# Nanobody mutations against an exonuclease domain-containing protein

The target is an exonuclease domain-containing protein from Alphaproteobacteria.

Target sequence: MICDLETTGTPRVNFAEEQKRKVMTLFLDAWDEACAQGIPSELLSEVCLYLALTDLVEDHGEDDVADIIETLPYRIRTGEFTMEEERH

Starting nanobody, numbered sequentially along the chain: QVQLQESGGGLVQPGGSLRLSCAASGFTFSLYRMYWVRQAPGEGREWVSVISDDGSRIYYADSVKGRFTIARDNVKNTLYLLMDSLKSDDTAVYYCAALVYDPSVSKMYKHWGQGTQVTVSS

In silico complex, binder last:
């Protein structure tokens, strides 16, 4: 289910995909601007992680967030966050 | 099938100019930011410039600012790099690139062309 408001119709996978694409574009714009200013990418990653965790803790509490975080080591090692690269 | 094809490279004297082009197909070009990246012999890839999907936001690496101009034509699906005041340090293979996020599988893809050689030599 959509997590914050009553649904006015049938939820669609394409709507959620469109929202994810929009959010990705916004963050990549900010990422590119910071890189152009000479900010190290490691600092960007640290701040993004901090902001995500503080928001999740506000919404769900420390214990639930820690439970979610415990799933990450396995997901990382199995390549969920490994970027695909294609040369054409 | 994504395709990116760079062209316009060549041999030029210091202070000269070149215009690089990148023809794109196989994806909706107008939805994605585009990058120029270069690689000099024996070095890693260096980010050069980025242009947003509609061209409204443009950024340059300090090493090329004021000398290079990025542009895009969303009707012709073509990315450009106008290079002026070329220096020997600009000698590299130049690639156009796209970062494509596919939310249906939650994966990010880097797409690169084969590159075009730029050589600045007296």
């Amino acid at each position: 289910m959509i997590c914050d408001l009553e649904t006015t119709g049938t939820p669609r996978v394409n709507f959620a995909e469109e929202q994810k694409r929009k959010v990705m574009t916004l963050f990549l714009d900010a990422w590119d601007e910071a890189c152009a200013q000479g900010i190290p990418s490691e600092l960007l990653s640290e701040v993004c992680l901090y902001l995500a965790l503080t928001d999740l803790v506000e919404d769900h509490g420390e214990d639930d967030v820690a439970d979610i975080i415990e799933t990450l080591p396995y997901r990382i090692r199995t390549g969920e966050f490994t970027m695909e690269e294609e040369r054409h | 099938q994504v395709q990116l094809q760079e062209s316009g490279g060549g041999l030029v004297q210091p202070g000269g100019s070149l215009r690089l082009s990148c023809a794109a197909s196989g994806f909706t070009f107008s939805l994605y930011r585009m990058y120029w990246v270069r690689q000099a012999p024996g070095e890693g890839r260096e980010w050069v410039s980025v242009i947003s999907d509609d061209g409204s936001r443009i950024y340059y690496a300090d090493s090329v600012k004021g000398r290079f101009t990025i542009a895009r034509d969303n009707v012709k699906n073509t990315l450009y790099l106008l290079m002026d005041s070329l220096k020997s340090d600009d000698t590299a293979v130049y690639y156009c690139a796209a970062l494509v996020y596919d939310p249906s599988v939650s994966k990010m893809y880097k797409h690169w062309g084969q590159g075009t050689q730029v050589t600045v030599s007296s």

All structures and effects on binding are computer predictions, not measurements.

## Y59K

What does lysine do in place of Y59 in the binder's CDR2?

Predicted affinity is about unchanged, so the starting design remains the reference. Lysine keeps tyrosine's contacts with target D32, E33 and A36 and adds a salt bridge to E33, without a clear net benefit.

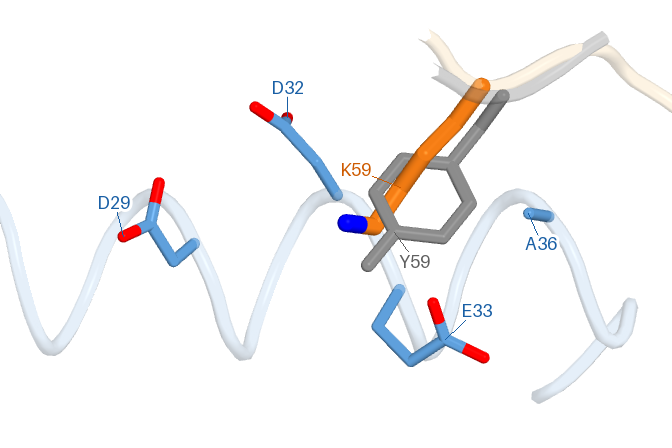
Y59K beside target D29, D32, E33 and A36, with the old side chain gray, the new one orange and target residues blue. Dashes in these pictures mark polar contacts in a single prediction; some don't hold up in repeat predictions, and the text doesn't count them.

## V50R

How does arginine fare at binder position 50, in CDR2?

Predicted affinity decreases sharply. V50 rests against target D32, whereas the mutant cannot be placed reliably. Although arginine complements aspartate in charge, it may not fit here.

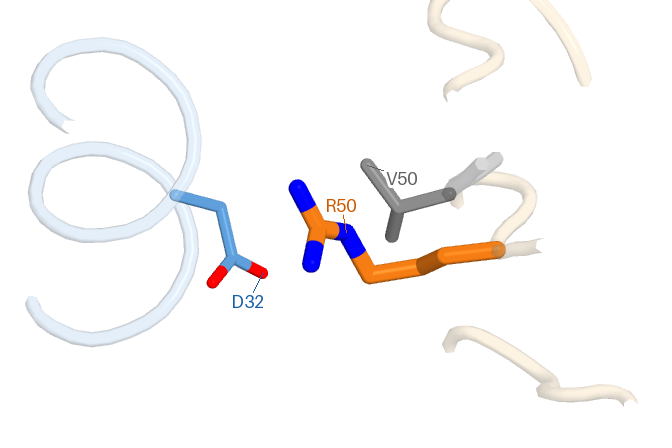
V50R beside target D32.

## G26D

Does replacing the binder's CDR1 glycine with aspartate matter?

G26D is expected to help, and this mutant becomes the reference. Neither residue touches the target steadily. Elsewhere, binder W47 gains contact with target C35, while two hydrogen bonds and a salt bridge disappear. These contacts do not explain the gain.

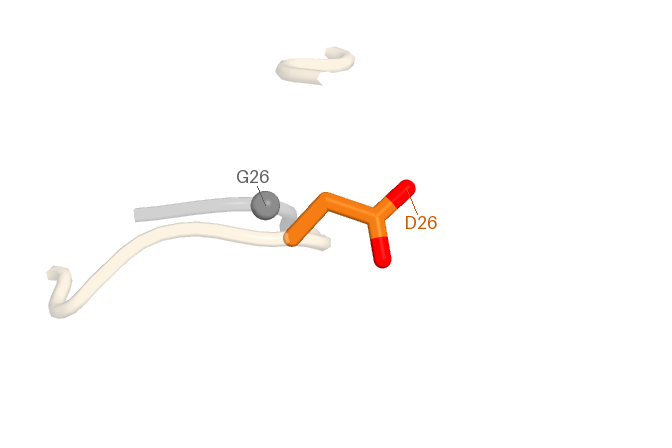
G26D, with the old binder laid onto the new pose and no target residue near enough to draw.

## L99D/Y101W

What happens when the binder's CDR3 takes both L99D and Y101W?

The mutant is a far poorer predicted binder, with no dependable pose. In the reference, L99 contacts target L28, while Y101 lies against target K20 and M24 and makes a backbone hydrogen bond to R21. A charge beside leucine or a larger ring could be responsible.

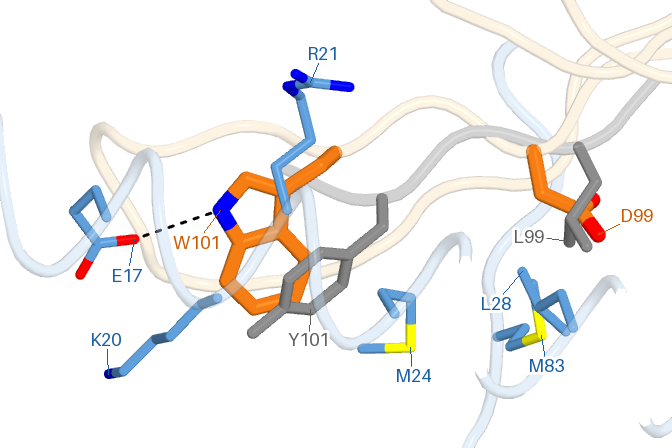
L99D/Y101W with target E17, K20, R21, M24, L28 and M83.

## R57S/Y101R

What if the binder loses an arginine in CDR2 and gains one in CDR3?

Predicted affinity is much lower, and the binding geometry is uncertain. The mutations remove both R57, which forms a salt bridge with target D29, and the ring that meets target K20 and M24. Either loss could matter.

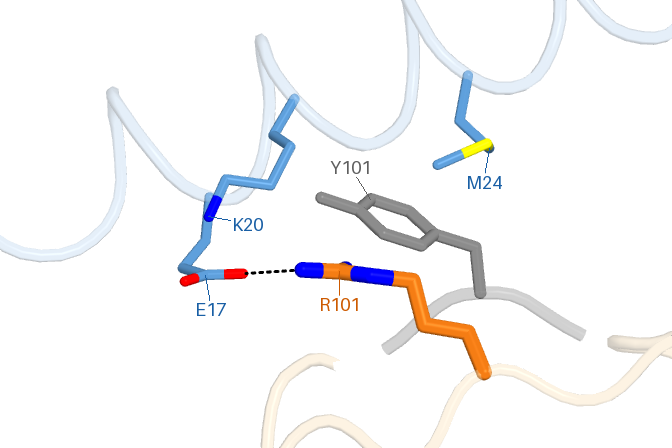
Y101R with target E17, K20 and M24.

## Y59K/M108L

How does Y59K fare alongside M108L in the binder's CDR3?

The pair comes out ahead in the prediction and joins G26D in the reference. Y59 touched only target E33 in the previous reference; lysine forms a salt bridge with it and also reaches D32. L108 keeps methionine's contact with target M83 but loses M24. Y59K alone was neutral earlier, so the bridge cannot simply take the credit.

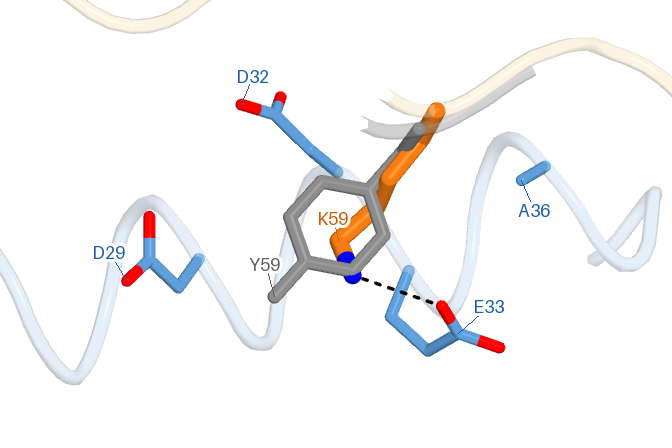
Y59K with target D29, D32, E33 and A36.

## R33P

What follows from putting proline at binder position 33, in CDR1?

R33P is expected to hurt badly, and no trustworthy pose emerges. R33 lies against target L28 and forms salt bridges with D29 and D32. Proline has no charge to offer and may also distort the backbone.

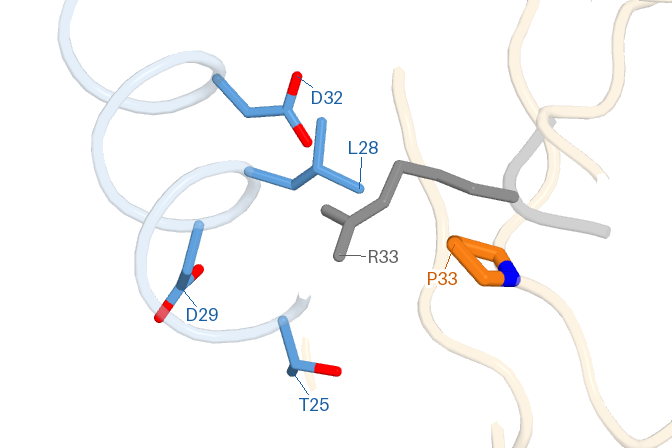
R33P with target T25, L28, D29 and D32.

## R33Y

And tyrosine at the same position?

Predicted affinity is lower than the reference's. Tyrosine only grazes target T25, giving up L28 and both salt bridges, although binder K59 gains contact with target D29. Both replacements suggest that this acidic patch favors arginine's charge and reach.

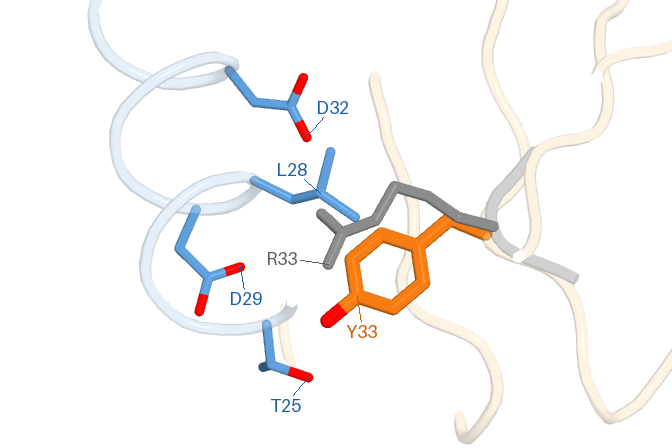
R33Y with target T25, L28, D29 and D32.

## L108F/Y109I

How do the neighboring CDR3 mutations L108F and Y109I affect the binder?

The mutant comes out far behind in the prediction. Phenylalanine trades leucine's contact with target M83 for K20, R21 and M24, and I109 reaches target E84 and E86, where tyrosine had no steady partner. Meanwhile, binder Y101 loses target M24, and binder R57 loses its packing against target D29. The new contacts may displace more useful ones.

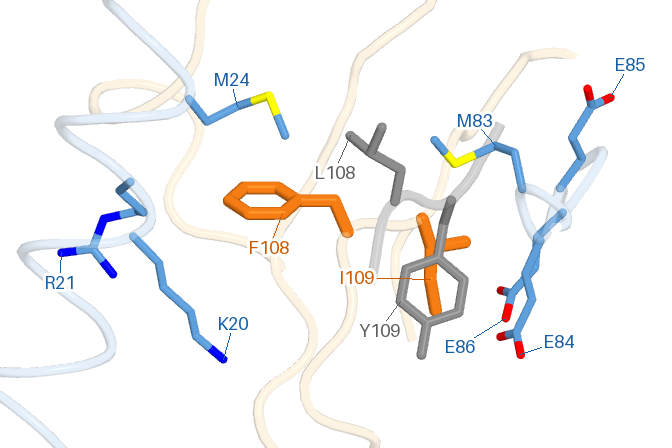
L108F/Y109I with target K20, R21, M24 and M83 through E86.

## K107H/L108V

What do histidine at 107 and valine at 108 do in the binder's CDR3?

Predicted affinity decreases. K107 hydrogen-bonds to the backbone of target E80, which histidine merely brushes. Valine loses leucine's contact with target M83 and scarcely reaches M24. Either side chain may be too short.

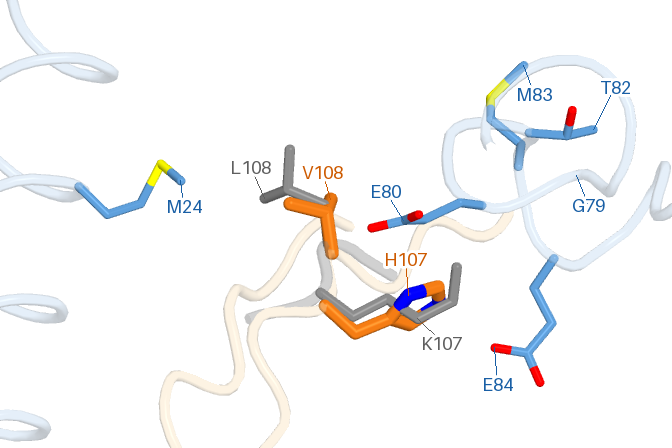
K107H/L108V with target M24, G79, E80 and T82 through E84.

## Y35W/K110R

What results from enlarging binder Y35 in CDR1 and K110 in CDR3?

This is a much poorer predicted binder, lacking a reliable pose. Y35 presses against target D32 and hydrogen-bonds to it, while K110 contacts target M83. Tryptophan's bulk and missing hydroxyl are plausible causes, but K110R may contribute.

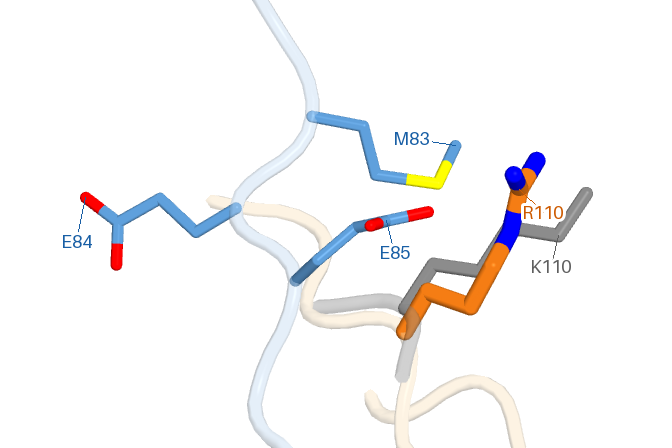
K110R with target M83, E84 and E85.

## R57H/Y101L

How does the binder respond to histidine at 57 and leucine at 101?

Predicted affinity decreases steeply. H57 still touches target D29 but lacks the salt bridge, and L101 retains target M24 but loses K20. Binder K59 also loses target D32. Weaker charge pairing and a smaller contact surface may both count.

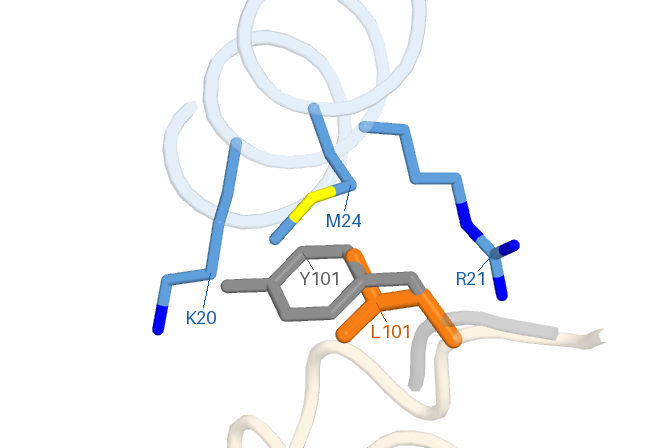
Y101L with target K20, R21 and M24.

## V50M/Y101F

What about methionine at binder position 50 with phenylalanine at 101?

Predicted affinity increases, and both mutations enter the reference. Methionine contacts target D32, as valine did. Phenylalanine keeps target K20 and M24 and adds R21. A nonpolar ring may suit the hydrocarbon portions of these side chains, though neither mutation is tested alone.

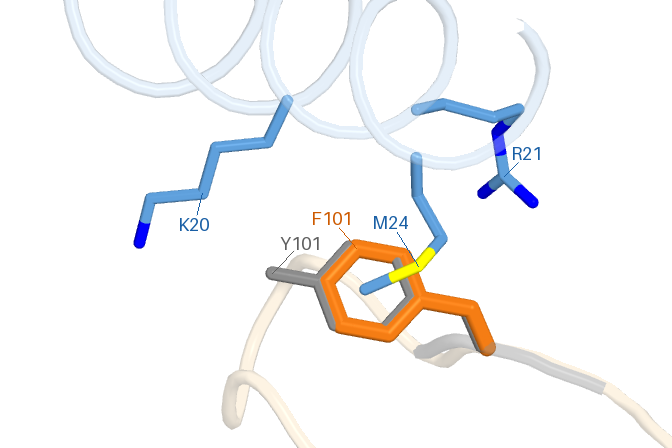
Y101F with target K20, R21 and M24.

## M50V/K59Y

What happens if binder positions 50 and 59 return to their starting residues?

The mutant comes out behind in the prediction. V50 still meets target D32, and Y59 meets D32 and E33, but the E33 salt bridge is gone. So is a backbone hydrogen bond between binder D62 and target A36, although binder R33 gains contacts. At least one of M50 and K59 appears useful here.

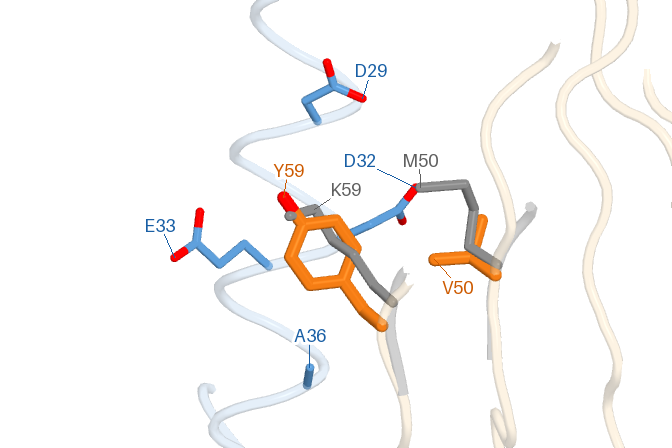
M50V/K59Y with target D29, D32, E33 and A36.

## L108M

Does restoring methionine at binder position 108 make a difference?

Predicted affinity stays about level, and the reference keeps leucine, which now touches target M24 and M83. Methionine touches both and adds L28, while contacts elsewhere are both gained and lost. Either side chain seems to suit this nonpolar patch.

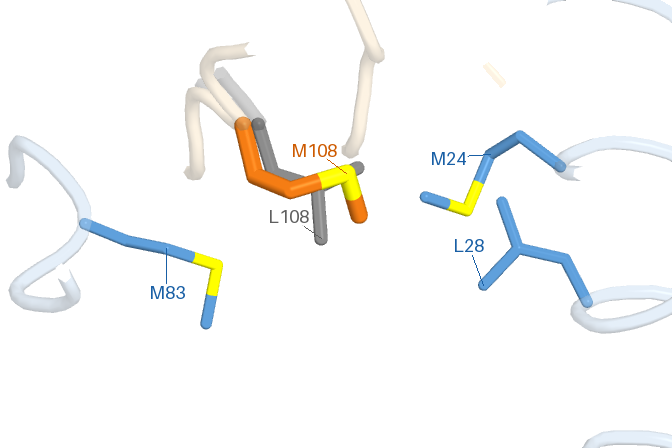
L108M with target M24, L28 and M83.

## L108F

How does phenylalanine at binder position 108 fare on its own?

L108F is expected to hurt. Like methionine, it adds target L28 to leucine's contacts, while binder F101 loses target R21 and binder K107 loses its bond to target E80. Binder K110 gains a salt bridge to target E85, but binder R45 approaches the like-charged target R87. The rigid ring may be harder to accommodate, though the contacts do not settle this.

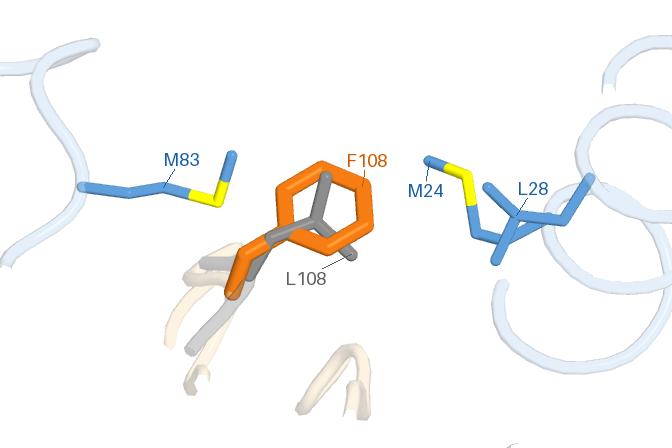
L108F with target M24, L28 and M83.

## G26D/V50M/Y59K/Y101F/M108L

The best design of the series carries these five mutations. Its predicted affinity is far higher than the starting design's, and its interface is modelled with moderate confidence.

Final sequence: QVQLQESGGGLVQPGGSLRLSCAASDFTFSLYRMYWVRQAPGEGREWVSMISDDGSRIKYADSVKGRFTIARDNVKNTLYLLMDSLKSDDTAVYYCAALVFDPSVSKLYKHWGQGTQVTVSS

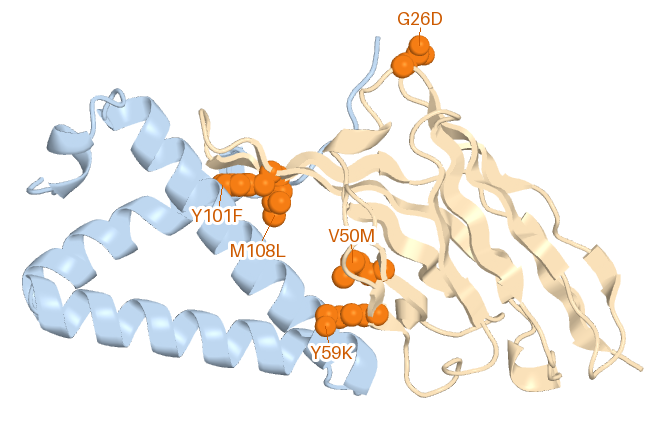
The whole final complex, with the target pale blue, the binder pale orange and side chains that differ from the start as orange spheres.

What does this target want from a binder?

Along the target's acidic helical stretch of D29, D32 and E33, the predictions favor long, positively charged side chains. The evidence is clearest for binder R33, while support for R57 and K59 comes from paired mutations. Nearby, the favored binder has Y35 hydrogen-bonding to target D32 and an uncharged methionine at 50.

Against target K20, R21, M24, L28 and M83, the predictions favor nonpolar CDR3 residues: leucine at 99, phenylalanine at 101, and leucine or methionine at 108. Binder K107 adds a hydrogen bond to the backbone of target E80. The preferences at 35, 99, 101 and 107, and for methionine at 50, rest on double mutants. Aspartate at binder position 26 is favored without steady target contact.

The predictions argue against proline or tyrosine at binder position 33, arginine at 50 and phenylalanine at 108. They also disfavor the tested pairs that put a charge at 99 or 101, introduce tryptophan, or shorten the side chains at 57 or 107.